Scientist: The target is a bacterial lysine/ornithine N-monooxygenase: MIADKGRWRARAVLSTTGTWRHPFIPAYPGATDFKGQQIHSANYVSADEFAGQRVAIVGGGNSGAQILAEVSTVAETVWVTPQPPIFLADDVDGHVLFQRATARALGKDDGSPAGGLGDIVMVPPVKDARDRGALGSVRPFSRFHAQGVIWQDGTSSDLDAVIWCTGFRPALDHLRDLDVVTPDGQVEVKDGQSLKQPRLWLAGYGNWTGAASATLLGAGRTARDIIPRLVESLR

The starting design is a 73-residue minibinder: MISLKDMFILIEEAFKEMTLPNSFSLALEVKEVIREQKRKGYTEEQFQKALKKAEEVFVKQFNKVFNGKNRFR

Folding the sequences together gives this model.
Amino acid sequence: MIADKGRWRARAVLSTTGTWRHPFIPAYPGATDFKGQQIHSANYVSADEFAGQRVAIVGGGNSGAQILAEVSTVAETVWVTPQPPIFLADDVDGHVLFQRATARALGKDDGSPAGGLGDIVMVPPVKDARDRGALGSVRPFSRFHAQGVIWQDGTSSDLDAVIWCTGFRPALDHLRDLDVVTPDGQVEVKDGQSLKQPRLWLAGYGNWTGAASATLLGAGRTARDIIPRLVESLR
Amino acid sequence: MISLKDMFILIEEAFKEMTLPNSFSLALEVKEVIREQKRKGYTEEQFQKALKKAEEVFVKQFNKVFNGKNRFR
């Protein structure tokens, strides 16, 4: 790693900044003109701060569904998803999902409905929201205006807030001078080692760094697997 | 026939393709169960026992992600 105040020669660099995941908010025309509140799900605390407001929840994953389920109890909501959301059956739990994933990995198709860990788990608040009729969704709006959004059909809705349940990007800005980041924001690796810069090792960046998640626990486990290989590479 | 090692690799890859928050932590936990069982040698009964342990790890992590206080981070 090269520090700005001084220059350092290193035999290897282990990048672990994946635990500093960047909230991702997609760009929409007019977003800076919108006068309402915009937050990412990473900064969501409770539905109570939205009481009596008109709130768009953007994102069709589990975060979107769960935040929608909470906020819809106190606010007027619209759920914005790129596709109609997919809900798992009420009785699908971690055991069922594990069994489905292992069956698929082993090439065993038991005729179960399609659905995986990315589909919406019917936890009690989401079930309650379904029972209230709150889980309807619409497709993305085309742009913002000062008081809300304009939909693809040209109609508008006034909003007080938008909650972005749109995920995260890895923290890779410190690597930009190494010319290792692909146009899609990833680093090509084998067993945690950069293919383009053999002295660079990465841990804790999610799926493309060897199934690493961006948690402190996950980064620690990846480091335990990578450190022996890094040491061997220095010989 | 697919070896026990190959079966666990396929299971790990299937979990990497899922869009569950903390899927990396989950794959590492499954990988550690596999690593422990490899040292003992494998029978079909040992593979099924390892799968059962991996299921328990998965379910524990699943419940943390979907019922925990930090589920959005």

Where do they meet?

Colleague: The binder's third helix lies against the target helix carrying Gly94, His95, Leu97 and Phe98. In the binder's tail, Phe72 rests on target Tyr44, Ser63, Gln66 and Ile67, while Arg71 hydrogen-bonds to target Gln66 and pairs with Glu70. All structures and binding effects here are predicted, not measured.

Scientist: With the start as our reference, what does Phe24Glu+Leu28Glu in the binder's second helix do?

Colleague: It is level by the score, so the reference stays. Neither original side chain has a steady contact. The pose shifts, but the glutamates find little: Glu24 only grazes target Arg21.

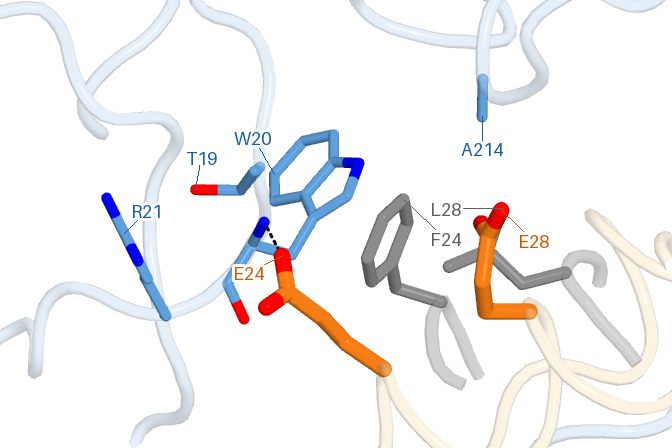
Phe24Glu+Leu28Glu near target Trp20 and Arg21, with old side chains gray, new ones orange and target residues blue. Throughout, dashed lines are the polar contacts of just the one model drawn; a bond that most other predictions lack is treated as absent in the text.

Scientist: And Asn22Ala+Leu26Tyr+Glu29Asp?

Colleague: The score is about the same, and the variant is set aside. The shorter Asp29 loses glutamate's salt bridge to target Arg221, Tyr26 only brushes the target around Leu217, and binder position 22 remains unengaged.

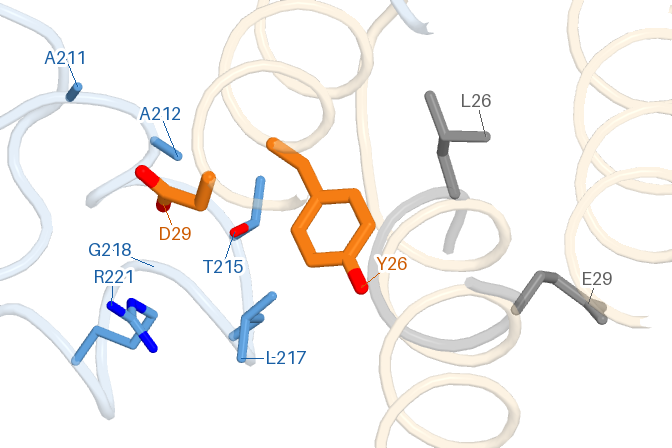
Leu26Tyr+Glu29Asp near target Leu217 and Arg221.

Scientist: What about Phe15Val+Leu51Gln, in the first and third helices?

Colleague: That variant is inferior by the score. In the reference, binder Phe15 packs against target Phe98, which binder Leu51 also skims. Less hydrophobic cover for that ring may be the cost, but the variant cannot be placed reliably.

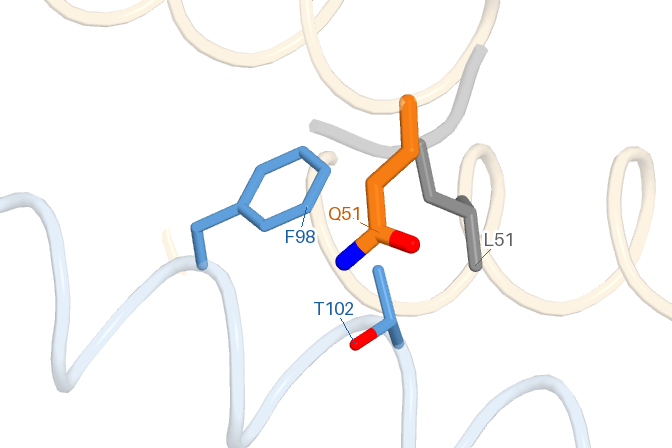
Leu51Gln, overlaid on the reference pose, beside target Phe98 and Thr102.

Scientist: How does Phe62Gln+Arg71Thr+Phe72Val fare?

Colleague: It is far inferior by the score, with no dependable pose. It removes the ring lying on target Asp93, Gly94, Leu97 and Val121, along with the tail's salt bridge and aromatic packing. Any of these losses could matter.

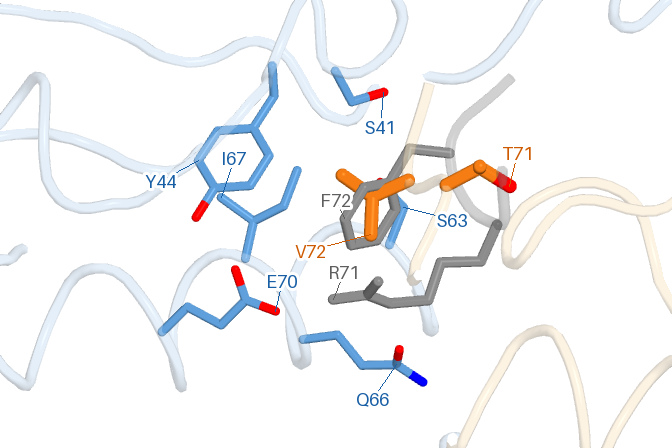
Arg71Thr+Phe72Val with target Tyr44, Gln66, Ile67 and Glu70.

Scientist: What does Lys31Val do alone, in the second helix?

Colleague: It is superior by the score and becomes the reference. Lysine has no steady partner, whereas valine nestles against target Phe98, Thr102 and Ala105, a largely nonpolar patch that probably suits a compact, uncharged group. The binder shifts, bringing its Phe24 onto target Arg100 and Ala101 and taking its Phe15 off Phe98.

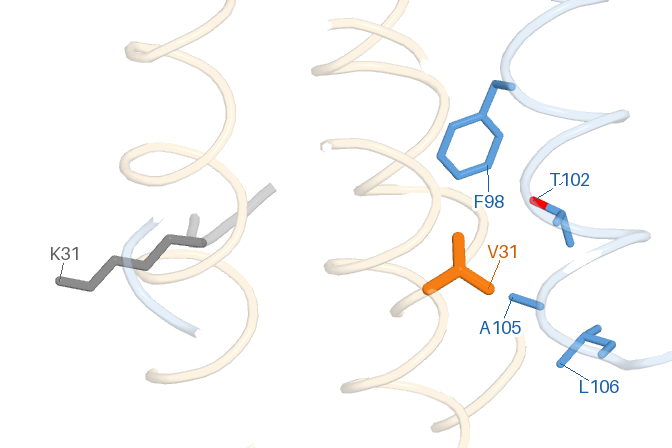
Lys31Val with target Phe98, Thr102 and Ala105.

Scientist: From there, what about Leu20Phe+Val33Lys+Phe62Ile?

Colleague: By the score, it is inferior. Binder loop residue 20 trades target Asn62 and Ser63 for Gln66, and Lys33 loses valine's contact with target Leu217. Ile62 barely reaches target Gly94 and Leu97, suggesting that it cannot span the surface the ring covers.

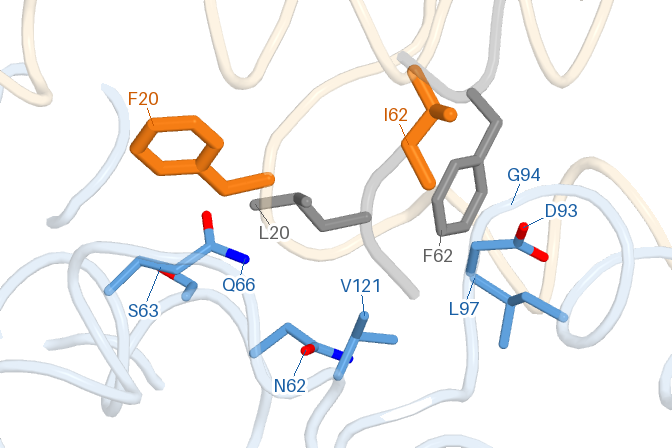
Leu20Phe+Phe62Ile with target Asn62, Gln66, Gly94 and Leu97.

Scientist: And Leu28Trp+Phe66Tyr+Arg71Gln?

Colleague: This is also inferior by the score. Trp28 keeps target Arg104 and Ala105 but loses Ala101, and Tyr66 moves from target Asn62 and Val121 to Val123. Neutral Gln71 cannot form the salt bridge to target Glu70, a plausible cost, though not an isolated one.

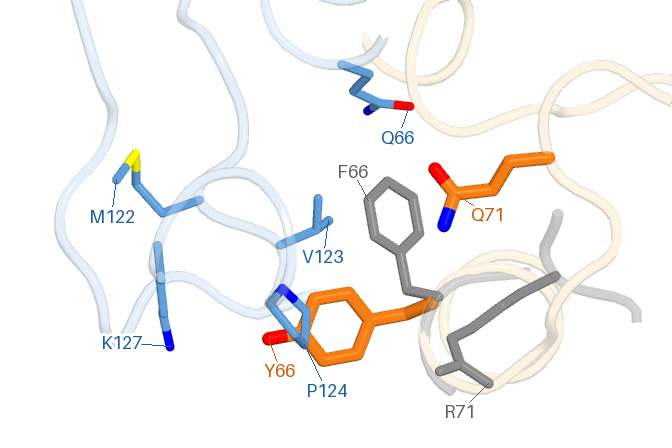
Phe66Tyr+Arg71Gln near target Gln66 and Val123.

Scientist: What happens with Ala54Val+Phe66Thr, in the third helix?

Colleague: The pair is inferior by the score. Binder residue 54 touches target Phe98 either way. Thr66 gains a backbone hydrogen bond to target Gln66 but gives up packing on Asn62 and Val121, and the pose shifts. Threonine may be too small here.

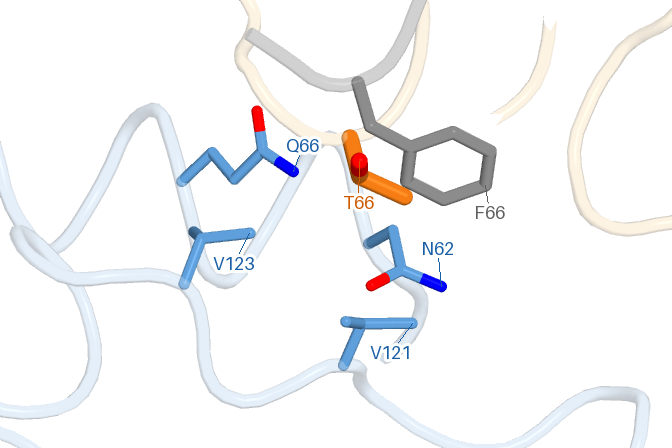
Phe66Thr with target Asn62, Gln66 and Val121.

Scientist: How about Val33Phe+Arg35Ile+Asn67Tyr?

Colleague: Superior by the score, it becomes the reference. Arg35's hydrogen bond to the backbone of target Ala105 gives way to isoleucine packing on Ala105 and Leu106. Tyr67 reaches target Val123 and Pro124, where asparagine has no steady contact, while Phe33 leaves target Leu217 and only grazes Arg224. The new nonpolar contacts may explain the gain, but no single mutation can be credited.

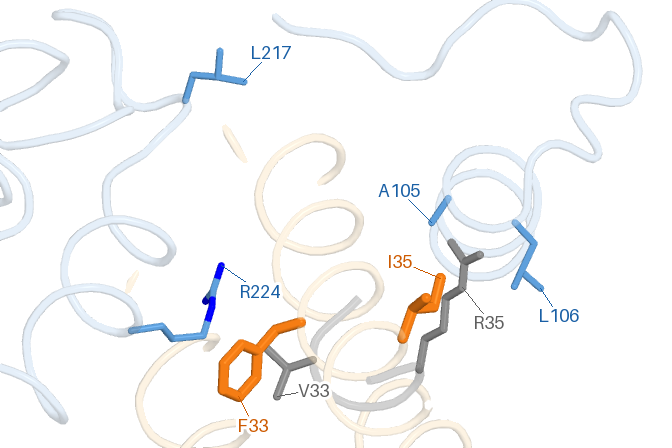
Val33Phe+Arg35Ile with target Ala105, Leu106, Leu217 and Arg224.

Scientist: And Thr19Leu+Pro21Asp, in the loop after the first helix?

Colleague: This variant is superior by the score, and both mutations carry forward. Leu19 finds target Phe168, which threonine does not engage. Asp21 exchanges proline's packing on target Leu117 for hydrogen bonds to Ser63 and the backbone of Asn62 and Ser63. Those target residues begin a helix, where free backbone NH groups should welcome a carboxylate.

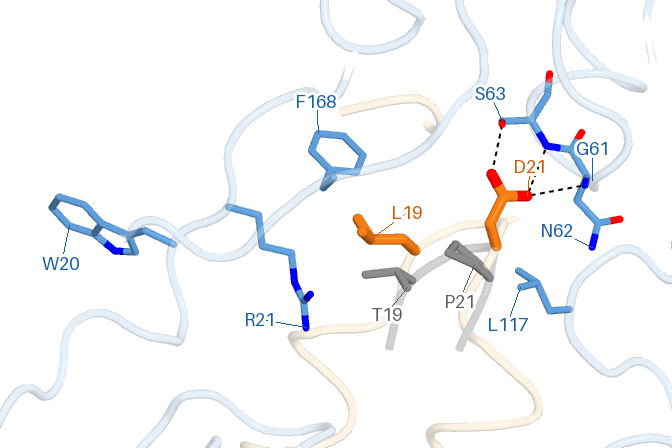
Thr19Leu+Pro21Asp with target Asn62, Ser63 and Phe168.

Scientist: What does Asp6Ile+Ile35Tyr do?

Colleague: It roughly ties by the score, so the reference holds. Ile6, in the first helix, drops a salt bridge to target Arg221, and Tyr35 keeps target Leu106 but not Ala105. Binder Glu32 picks up that alanine, perhaps compensating.

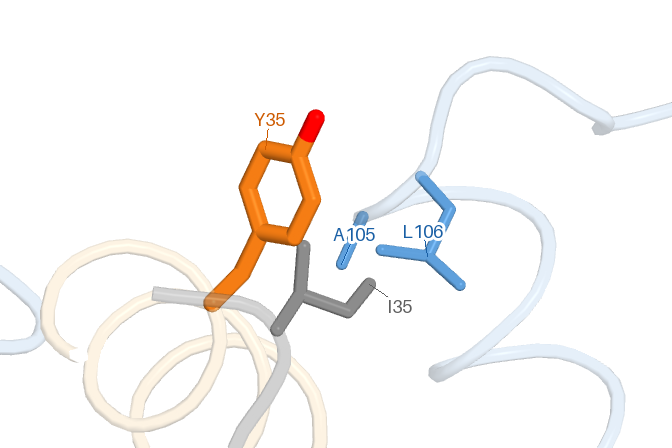
Ile35Tyr beside target Ala105 and Leu106.

Scientist: And Leu20Asn+Ile35Arg?

Colleague: By the score, that is far inferior. Binder Leu20 packs against target Asn62, Ser63 and Gln66 and makes a backbone hydrogen bond to Asn62, while binder Ile35 covers target Ala105 and Leu106. Neither polar replacement holds a contact, and the pose moves. Earlier references accommodate Arg35, which casts suspicion on Asn20 without isolating it.

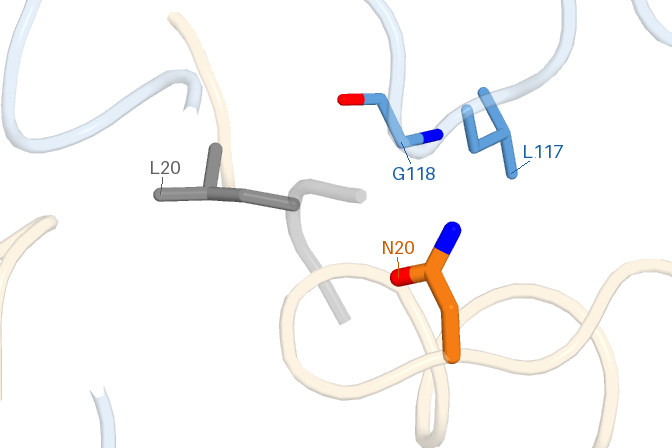
Leu20Asn near target Leu117 and Gly118.

Scientist: What about Glu17Ser+Asp21Pro?

Colleague: It is inferior by the score. Binder residue 17 is peripheral in either form. Restoring proline removes the hydrogen bonds to target Asn62 and Ser63, and binder Leu20 loses its backbone bond too, supporting the idea that aspartate anchors this loop.

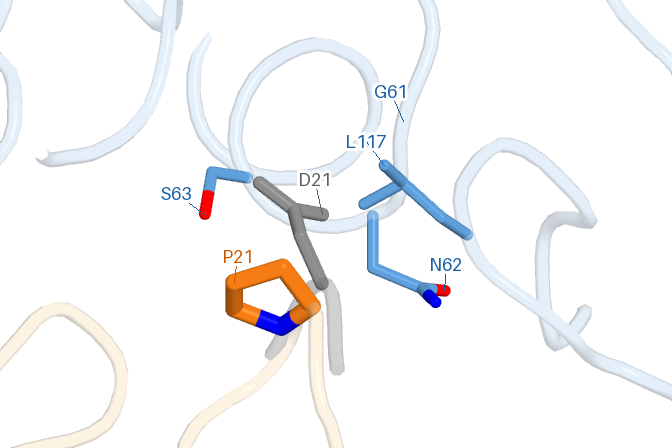
Asp21Pro with target Asn62, Ser63 and Leu117.

Scientist: How does Ala14Asn fare, in the first helix?

Colleague: The score hardly changes, and it is not kept. Alanine skims target Thr215, whereas asparagine hydrogen-bonds to target Thr16 in a shifted pose. Binder Leu20 loses its backbone bond, so gains and losses may cancel.

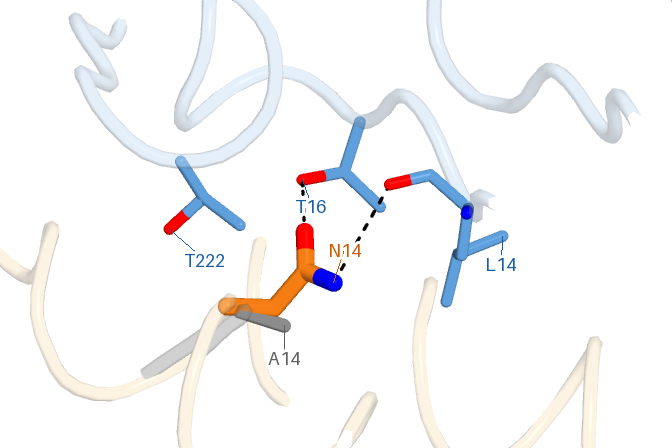
Ala14Asn near target Leu14, Thr16 and Thr222.

Scientist: And Ser23Phe+Val30Thr+Phe72Trp?

Colleague: It is comparable by the score, leaving the reference in place. Phe23 leans more fully on target Leu97, and Thr30 loses a faint contact with target Ala211. Trp72 preserves the tail's packing and adds a hydrogen bond to target Glu70, so a larger ring seems tolerated.

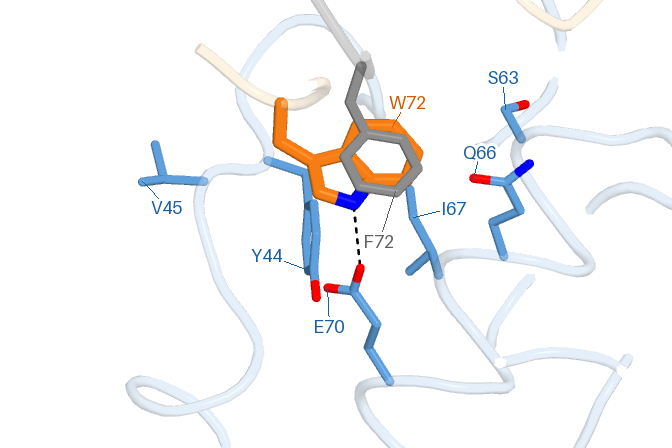
Phe72Trp with target Tyr44, Ile67 and Glu70.

Scientist: What happens with Ala27Val+Phe66Met?

Colleague: The variant is level by the score and is not carried forward. Val27 fits more closely against target Phe98 and Ala101. Met66 loses target Val123 but retains Asn62 and Val121 and adds a backbone hydrogen bond to Gln66. Tyrosine and threonine both lose that retained packing, which may explain the difference.

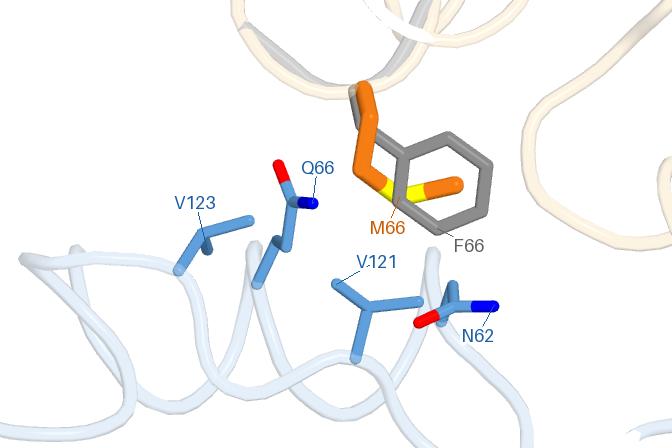
Phe66Met with target Asn62, Gln66 and Val121.

Scientist: How about Glu13Pro+Glu29Trp+Val30Leu?

Colleague: It is inferior by the score. All three original residues contact the target only lightly. Trp29 now meets target Ala212, Ser213 and Leu217, and Leu30 meets target Phe98, but the pose shifts and binder Leu19, Leu20 and Phe58 lose contacts. Pro13, which just brushes target Arg21, may also distort the first helix.

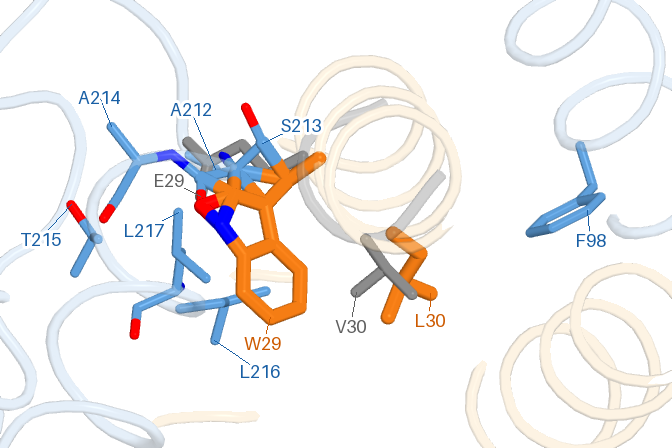
Glu29Trp+Val30Leu with target Phe98, Ala212 and Leu217.

Scientist: Which design ranks highest overall?

Colleague: The one carrying Thr19Leu+Pro21Asp+Lys31Val+Val33Phe+Arg35Ile+Asn67Tyr. It is far superior to the start by the score, with a confidently predicted interface: MISLKDMFILIEEAFKEMLLDNSFSLALEVVEFIIEQKRKGYTEEQFQKALKKAEEVFVKQFNKVFYGKNRFR

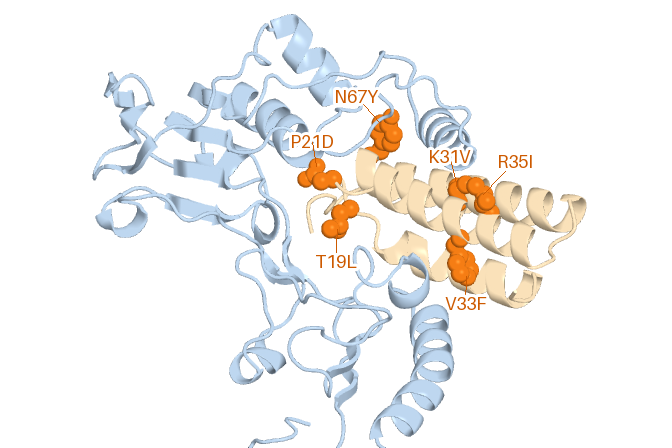
The final complex, with the target pale blue, the binder pale orange and side chains that differ from the start as orange spheres.

Scientist: So what does this target want from a binder?

Colleague: The predictions favor nonpolar cover along the target helix from Gly94 to Leu106, with aromatic rings at binder positions 24, 58 and 62, compact valine at 31 and a hydrophobic group at 35. Target Val121, Val123 and Pro124 take further packing from binder Tyr67 and phenylalanine or methionine at 66.

Around target Asn62 and Ser63, they favor binder Leu20 beside a hydrogen-bond acceptor, Asp21, with Leu19 reaching target Phe168. In the binder's tail, they favor Arg71 opposite target Glu70 and an aromatic ring at 72.

They disfavor variants that put small or polar residues at binder positions 20, 62, 66 or 72, remove the charge at 71, or place proline at 13 or 21, although those mutations all come with others. Extra contacts around target Ala212 and Leu217 do not reliably help.